The target is a DUF732 domain-containing protein from Mycobacteriaceae, and the binder is a nanobody. The site poses a mixed chemical problem. Much of it is a helical surface where greasy side chains (leucine, valine, tryptophan) sit among small polar ones (serine, threonine, asparagine). Beside it runs a loop rich in aspartate, with an arginine nearby. A binder has to bury hydrophobic side chains snugly on the first part while answering charge and polarity on the second.

All the structures described here, and every effect on binding, were computed by a prediction model; none was measured at the bench.

Target sequence: MKRLIAGSALALAACGMTAGTANAEPAGSSTQDTTFFRLLTTPDDDGFFITVTNPSLLRTQGLAVCQRMDNGMDGLDAVYGMMADGPYPWDTANSISSAAVVAYCPEHLQD

Starting nanobody sequence: QVQLVESGGGLVQAGGSLRLSCAASGSTAIVIQSGWYRQAPGKQRELVATINILNITNYADSVKGRFTISRDNAKNTVYLQMNSLKPEDTAVYYCRHLVYEDGEVVTYWGQGTQVTVSS

A model of the two together, with the target as the first chain:
Amino acid sequence: MKRLIAGSALALAACGMTAGTANAEPAGSSTQDTTFFRLLTTPDDDGFFITVTNPSLLRTQGLAVCQRMDNGMDGLDAVYGMMADGPYPWDTANSISSAAVVAYCPEHLQD
Amino acid sequence: QVQLVESGGGLVQAGGSLRLSCAASGSTAIVIQSGWYRQAPGKQRELVATINILNITNYADSVKGRFTISRDNAKNTVYLQMNSLKPEDTAVYYCRHLVYEDGEVVTYWGQGTQVTVSS
Repeated sequence: MKRLIAGSALALAACGMTAGTANAEPAGSSTQDTTFFRLLTTPDDDGFFITVTNPSLLRTQGLAVCQRMDNGMDGLDAVYGMMADGPYPWDTANSISSAAVVAYCPEHLQD
Repeated sequence: QVQLVESGGGLVQAGGSLRLSCAASGSTAIVIQSGWYRQAPGKQRELVATINILNITNYADSVKGRFTISRDNAKNTVYLQMNSLKPEDTAVYYCRHLVYEDGEVVTYWGQGTQVTVSS
């Protein structure tokens, strides 16, 4: 299991980095975070939505979806990973994973 | 801003097949979920099939094993392959997209395409 770490100045930044700019993966922007939580908390046509009790953890778990897909997992495997992370039931894991791809890694929509 | 156009409906004998297409045009909004719904005369509109952004599908029990929803992102098109058609499948079929657009979740519907299955 991986935890995504977001930050502009990871200690992992090698020589040649200017102060405060190095990170391997930036934290989601405030716009991306807004999109993520909007998608999770807006009821769908069946009235399903996510009640967010730990937004910092959920954001980290959402970014992990993108990392898994960057590493070659497809959408279904990413959902299975999310189920294990919570643990979350299927509908919840599916919703979190879908919102994460839309918000944080829309490039994977073409995969 | 998104326009949906269904095609592929028509008259077919029982046991036959049809493939419906739903082409999306307009803005590049993110489609979160796409689906097919149908409405027979005198009945309420009912869900037939959905496919979400992660390619996870869901089907009404009455069509499982006979219908397949799929998506071609390069063509902005969602398909419904309908096999082993029955007279009970006769309805107007509507395409639906659930879209994230300008900070809002918005639903778009197509105009519908008639499917008629004769016995």

Residues are numbered sequentially along each chain, not by an antibody scheme. In the starting model, the binder's CDR1 and CDR2 covered the greasy helices: Ile30, Ile53 and Leu54 lay against target residues that included Val101, Val102 and Leu109, while Ile32 met Leu39 and Ile56 met Trp90. CDR3 faced the polar side, where Arg96 paired with the target's Asp45, Glu104 paired with its Arg38, and Tyr100 hydrogen-bonded to its Thr35. Each design below was compared with the working design, meaning the best one so far.

### CDR1 position 32 and CDR2 position 53

p.Ile32Met/p.Ile53Val on the binder: predicted binding rose strongly against the starting design, and the pair was carried forward. Ile32 had touched only the target's Leu39; Met32 kept that contact and added Val102. Val53 held the same three neighbours as Ile53 had: Ser98, Val102 and Leu109. Nearby, the side chain of Asn55 gained a hydrogen bond to the backbone of the target's Asp111. Methionine's longer, flexible side chain may have helped it reach the second hydrophobic residue, but the two changes came together and their shares could not be separated.

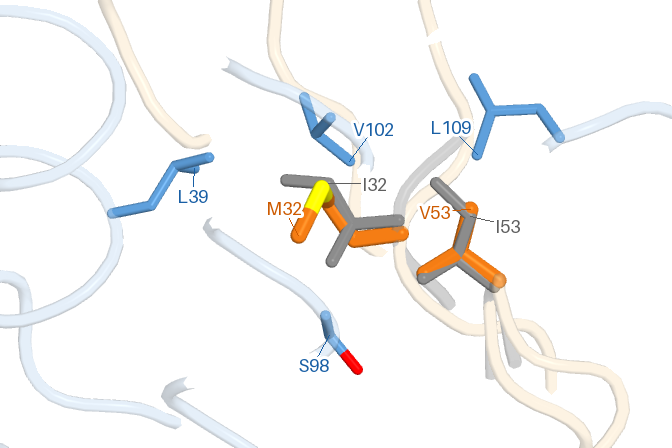
Close-up of p.Ile32Met/p.Ile53Val, with the old side chains in gray, the new ones in orange, and the target's Leu39, Ser98, Val102 and Leu109 in blue. In every panel, a dashed line is a polar contact in that particular model; the description keeps to bonds found in a majority of the models.

### CDR2 positions 54 and 56

In comparison to the working design, the binder carrying p.Leu54Val/p.Ile56Lys showed a plain loss of predicted affinity for the target, and it was set aside. Leu54 had rested against Gly75, Ser97, Ser98 and Val101. Val54 kept Gly75 and Ser97, picked up Val79, and made a backbone-to-backbone hydrogen bond with Leu76, but lost Ser98 and Val101. Lys56 still lay on Trp90 and met Asn94, without Ile56's contact to Val79. The shorter side chain at 54 probably filled the greasy surface less well, though the charged lysine could equally have contributed.

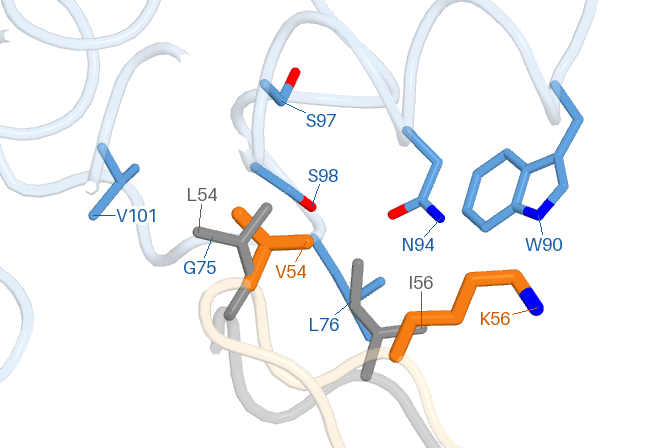
Close-up of p.Leu54Val/p.Ile56Lys, with the target's Gly75, Leu76, Trp90, Asn94, Ser97, Ser98 and Val101.

### CDR1 position 30 and CDR2 position 52

Where p.Ile30Phe/p.Asn52Arg was made, this binder's predicted affinity slipped by a large margin, and the working design stood. Before the changes, Ile30 lay against the target's Val102 and Leu109, and Asn52 hydrogen-bonded to Asn94 and Ser98. Afterwards the model could not settle on a reliable placement for the binder, so no new contacts can be read from it. Both substitutions put a much larger side chain where a smaller one had fitted, which may be the cause, but the contacts cannot show which of them mattered.

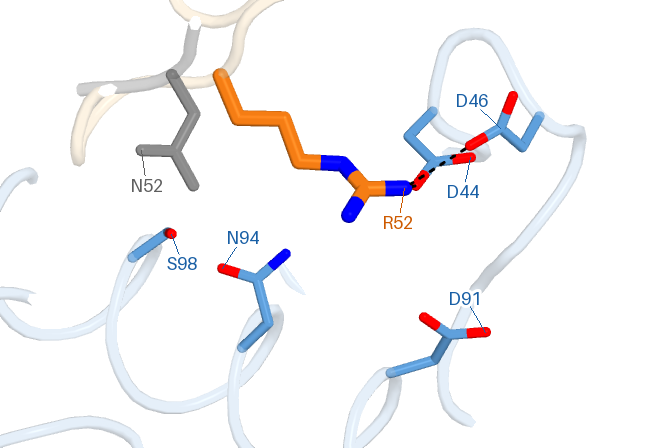
Close-up of p.Asn52Arg, with the target's Asp44, Asp46, Asp91, Asn94 and Ser98.

### CDR3 position 98

Following p.Leu98Arg, this binder was predicted to bind the target much more tightly, and the change joined the working design. Leu98 had made no lasting contact with the target. Arg98 placed its side chain in a hydrogen bond to the backbone of the target's Pro43, next door to Asp44 and Asp45. Arg96 no longer packed against Asp45 in this model. A positive, polar side chain probably suits this acidic loop far better than a greasy one with nothing to bury against.

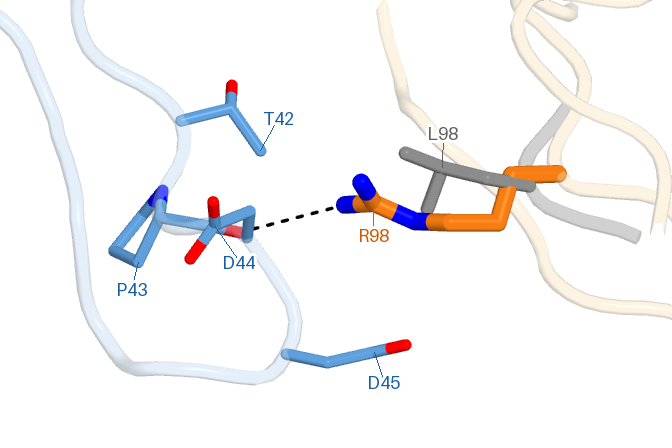
Close-up of p.Leu98Arg, with the target's Thr42, Pro43, Asp44 and Asp45.

### CDR2 position 53 alone

Entry: p.Val53Ile, binder against the target: a plain predicted regression from the working design, so Val53 stayed. Val53 had touched the target's Ser98, Val102 and Leu109; Ile53 kept the first and last but lost Val102. Valine and isoleucine are both greasy and branched, so polarity is not the issue. The likelier reading is that the extra carbon fits this spot slightly less well. Because this change stood alone, it also suggests that valine here contributed to the gain first seen alongside Met32.

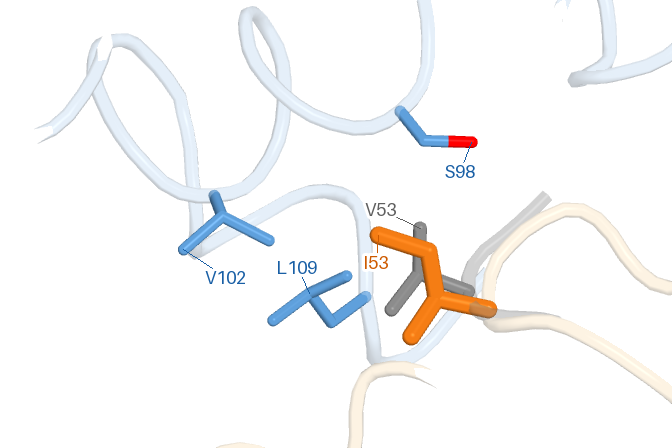
Close-up of p.Val53Ile, with the target's Ser98, Val102 and Leu109.

### CDR1 position 34

Within the binder, the p.Ser34Ala change did not noticeably alter its predicted affinity for the target, and the working design was left as it was. Neither Ser34 nor Ala34 made a lasting contact with the target. Removing one small hydroxyl from a residue that does not take part in the interface would be expected to matter little, and the prediction agreed.

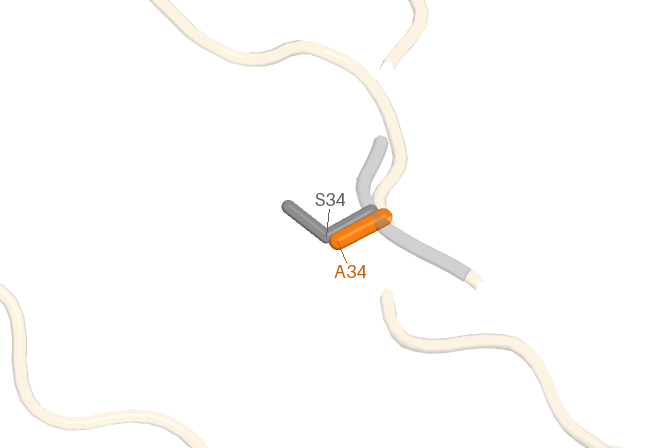
Close-up of p.Ser34Ala, where no target residue lies close enough to be drawn.

### CDR2 position 54 and CDR3 position 105

p.Leu54Phe/p.Val105Ala on the binder: predicted binding was far down against the working design, which was kept. Phe54 held all of Leu54's contacts and added the target's Met69 and Val79. Around it, however, Met32 and Val53 both lost Val102, and the side chain of Asn73 lost its hydrogen bond to the backbone of Leu109. In CDR3, Val105 had lain against Thr42, whereas Ala105 only grazed Leu39. The bulky ring may have pushed its neighbours out of place, but the trimmed residue at 105 could share the blame.

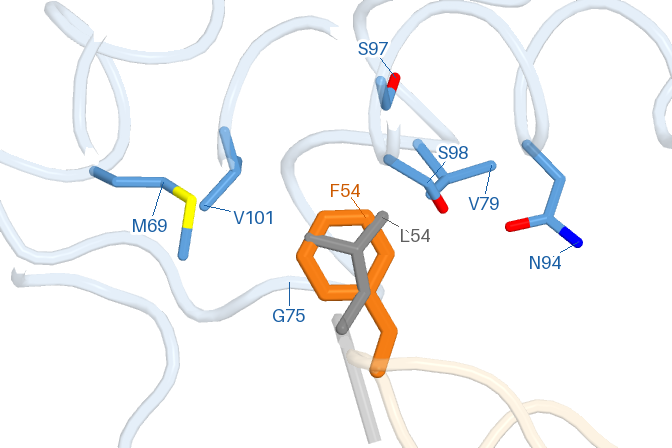
Close-up of p.Leu54Phe, with the target's Met69, Gly75, Val79, Asn94, Ser97, Ser98 and Val101.

### CDR1 position 30 and CDR3 position 96

In comparison to the working design, the binder carrying p.Ile30Leu/p.Arg96Ser showed a large loss of predicted affinity for the target, and neither change was kept. Leu30 touched the same two target residues as Ile30, Val102 and Leu109. Arg96 had formed a salt bridge with Asp45, and Ser96 scarcely reached it. Arg98 and Thr107 gained hydrogen bonds, to the backbone of Thr42 and to Asp45, while Asn73 lost its bond to the backbone of Leu109. Losing a positive charge opposite an aspartate is the more plausible cause, although the pair leaves that unproven.

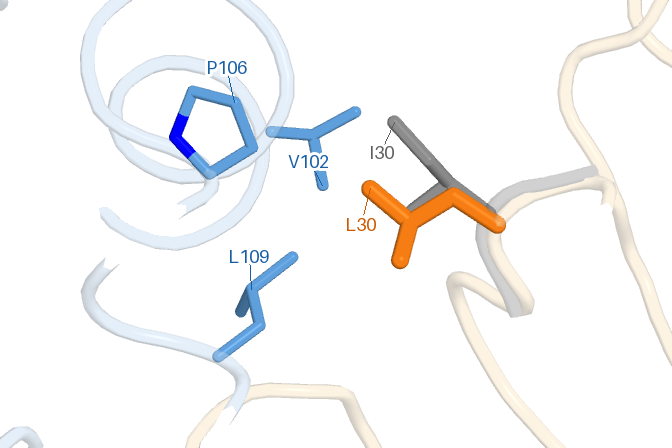
Close-up of p.Ile30Leu, with the target's Val102, Pro106 and Leu109.

### CDR2 positions 53 and 54

Where p.Val53Ile/p.Leu54His was made, this binder's predicted affinity slipped heavily, and the working design held. Ile53 met Ser98, Val101 and Leu109 but not Val102, which Met32 lost as well. His54 kept all of Leu54's contacts and added the target's Met69 and Val79. Ile56 also reached Leu76, and Asn73 lay against Gln110. Ile53 by itself had cost less than this, so histidine probably added to the damage: a polar ring is a poor match for a largely greasy surface, even when it touches more of it.

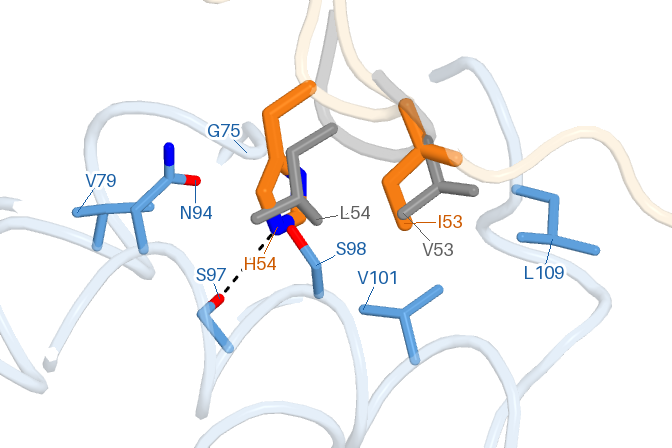
Close-up of p.Val53Ile/p.Leu54His, with the target's Gly75, Val79, Asn94, Ser97, Ser98, Val101 and Leu109.

### CDR2 position 54, phenylalanine alone

Following p.Leu54Phe, this binder was predicted to bind the target much less tightly, and Leu54 was retained. Phe54 again covered Gly75, Ser97, Ser98 and Val101 and extended to Met69 and Val79. Ile56 gained Leu76 and Arg96 packed against Asp45, yet Val53 lost Val102 and Asn73 lost its hydrogen bond to the backbone of Leu109. With no other change present, the loss belongs to the phenylalanine. Its size probably disturbed the surrounding fit by more than its added contacts repaid.

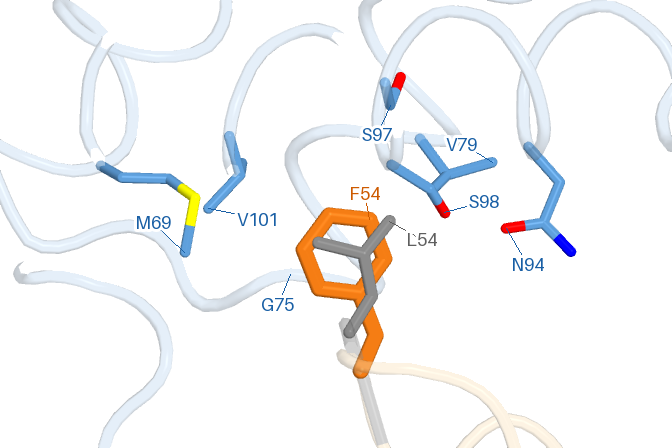
Close-up of p.Leu54Phe, with the target's Met69, Gly75, Val79, Asn94, Ser97, Ser98 and Val101.

### CDR2 position 54 and CDR3 position 98

Entry: p.Leu54Ala/p.Arg98Lys, binder against the target: a large predicted regression from the working design, which carried on unchanged. Ala54 gave up all four of Leu54's contacts and touched only Met69. Lys98 exchanged Arg98's hydrogen bond at the backbone of Pro43 for a salt bridge with Asp44. The whole binder shifted on the target: Ile30 and Val53 lost Val102, while Asn52 traded its bond to Ser98 for bonds to Ser97 and the backbone of Asn94. Alanine is probably too small to fill leucine's place, but the lysine's effect cannot be separated from it.

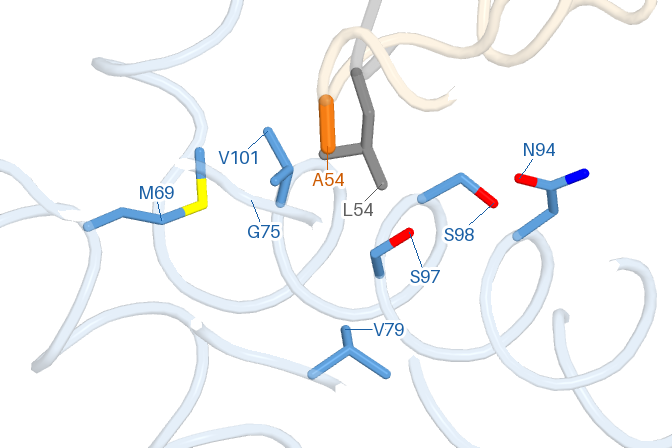
Close-up of p.Leu54Ala, with the target's Met69, Gly75, Val79, Asn94, Ser97, Ser98 and Val101.

### CDR2 positions 54 and 55

Within the binder, the p.Leu54Phe/p.Asn55Tyr change greatly decreased its predicted affinity for the target, and the working design remained. Phe54 kept Leu54's contacts and added Val79. Asn55 had only brushed Asp111, and Tyr55 only brushed Gln110. Val53 again lost Val102, and Asn73 its bond to the backbone of Leu109. Phenylalanine at 54 was enough by itself to bring a large predicted loss, so this result says little about tyrosine at 55.

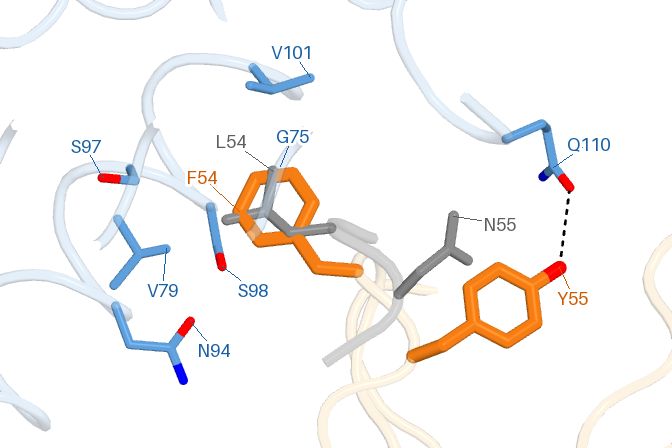
Close-up of p.Leu54Phe/p.Asn55Tyr, with the target's Gly75, Val79, Asn94, Ser97, Ser98, Val101 and Gln110.

### CDR1 position 33

p.Gln33Glu on the binder: predicted binding was about level with the working design, and Gln33 was kept. Gln33 had made only marginal contact with the target's Asp45. Glu33 put a negative charge close to that aspartate, which would ordinarily be expected to cost something. The contacts do not explain why no cost appeared.

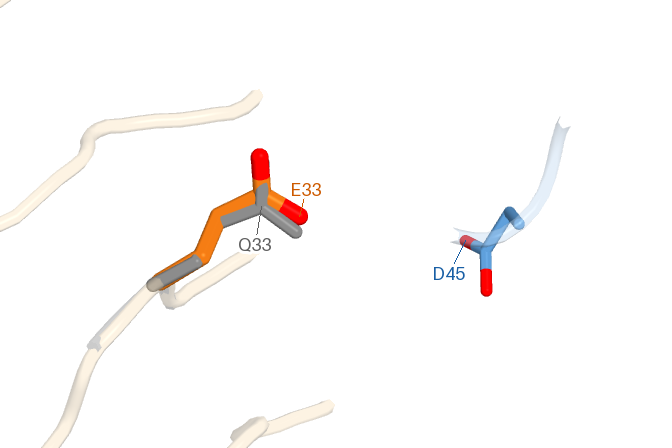
Close-up of p.Gln33Glu, with the target's Asp45.

### CDR3 positions 98 and 104

In comparison to the working design, the binder carrying p.Arg98His/p.Glu104Val showed a large loss of predicted affinity for the target, and both original residues stayed. His98 hydrogen-bonded to Asp45 and lay against it, but lost Arg98's bond to the backbone of Pro43. Glu104 had been only lightly in touch with Arg38, and Val104 made no lasting contact. Histidine is shorter than arginine and less reliably charged, which may suit the acidic loop less well; the loss of Glu104's negative charge near Arg38 may also have counted.

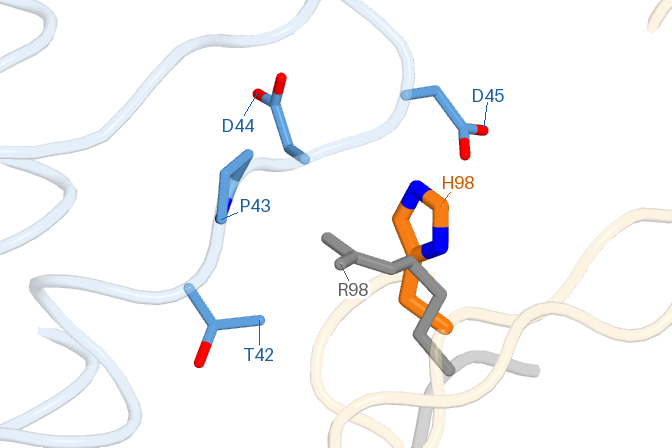
Close-up of p.Arg98His, with the target's Thr42, Pro43, Asp44 and Asp45.

### CDR1 position 33 and CDR3 position 103

Where p.Gln33Leu/p.Gly103Tyr was made, this binder's predicted affinity climbed plainly, and the pair entered the working design. Gly103 had offered only a hydrogen bond from its backbone to the target's Arg38. Tyr103 kept that bond and laid a side chain against Thr31 and Thr34. Leu33, like Gln33, hardly met Asp45. The new aromatic surface at 103 is the likelier source of the gain, though leucine's part was not tested separately.

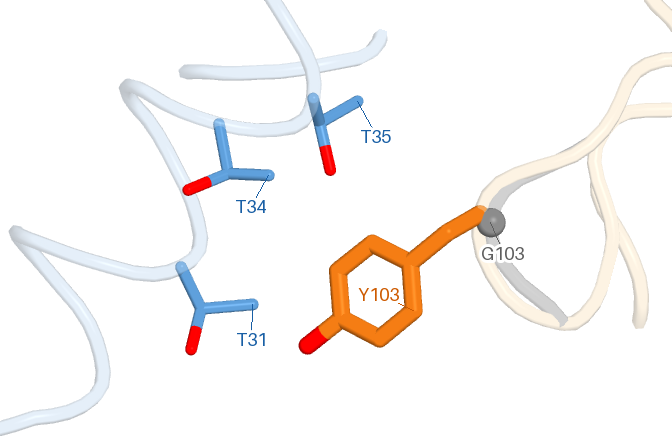
Close-up of p.Gly103Tyr, with the target's Thr31, Thr34 and Thr35.

### CDR2 position 54, valine alone

Following p.Leu54Val, this binder was predicted to bind the target less tightly, by a plain margin, and Leu54 stayed in place. Val54 kept Gly75 and Ser97 and gained Val79, but lost Ser98 and Val101. The binder shifted on the target, and Ile56 picked up Leu76, Val79 and Asn94 without rescuing the prediction. Valine is just as greasy as leucine, so its smaller size is the probable reason.

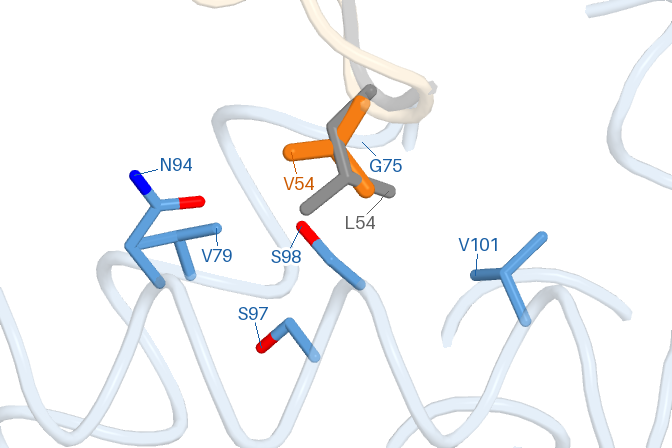
Close-up of p.Leu54Val, with the target's Gly75, Val79, Asn94, Ser97, Ser98 and Val101.

### CDR3 positions 100 and 103

Entry: p.Tyr100Gln/p.Tyr103Gly, binder against the target: a large predicted regression from the working design, and both tyrosines were kept. Gln100 still lay against Thr35 and Leu39 but lost Tyr100's hydrogen bond to Thr35. Gly103 kept the backbone bond to Arg38 and gave up the contacts with Thr31 and Thr34. Losing two aromatic side chains probably weakened this edge of the interface, but the pair does not show how much each one was worth.

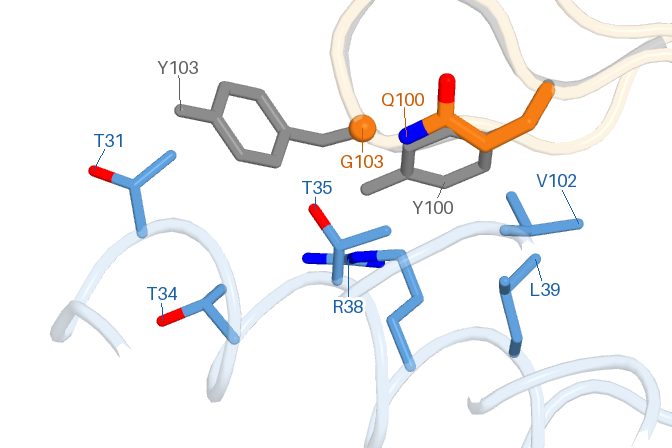
Close-up of p.Tyr100Gln/p.Tyr103Gly, with the target's Thr31, Thr34, Thr35, Arg38, Leu39 and Val102.

### The overall best

The best design was the one carrying Met32, Leu33, Val53, Arg98 and Tyr103, predicted to bind far more tightly than the starting nanobody. In its final model, Arg98 bonded to the backbone of Pro43, packed against Asp44 and formed a salt bridge with Asp45.

Final nanobody sequence: QVQLVESGGGLVQAGGSLRLSCAASGSTAIVMLSGWYRQAPGKQRELVATINVLNITNYADSVKGRFTISRDNAKNTVYLQMNSLKPEDTAVYYCRHRVYEDYEVVTYWGQGTQVTVSS

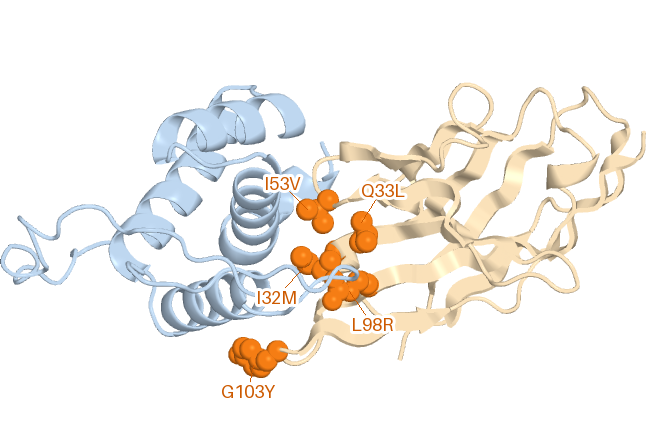
The whole final complex, with the target in pale blue, the binder in pale orange, and the side chains that differ from the start as orange spheres.

### What this target wants from a binder

The predictions favor a close-fitting hydrophobic CDR2. Position 54 is the most demanding: leucine was preferred to valine and phenylalanine when each was tried alone, and designs with alanine or histidine there also fell, though in company with other changes. More contacts did not mean better predicted binding. At 53, valine was favored over isoleucine. Methionine at 32 looks useful, but was tested only alongside Val53.

Against the acidic loop, the predictions favor arginine at 98. Leucine was clearly poorer, and lysine and histidine appeared only in pairs that did badly. Keeping Arg96 opposite Asp45 also seems prudent, with the same reservation. Tyrosines at 100 and 103 are favored along the threonine-lined edge, although neither was isolated.

Ile30 and Asn52 are best left alone until each is tested singly. Positions 33 and 34 look more forgiving, since single changes there made no noticeable difference. The things to avoid are oversized, undersized or polar side chains at 54, and giving up positive charge beside the aspartates.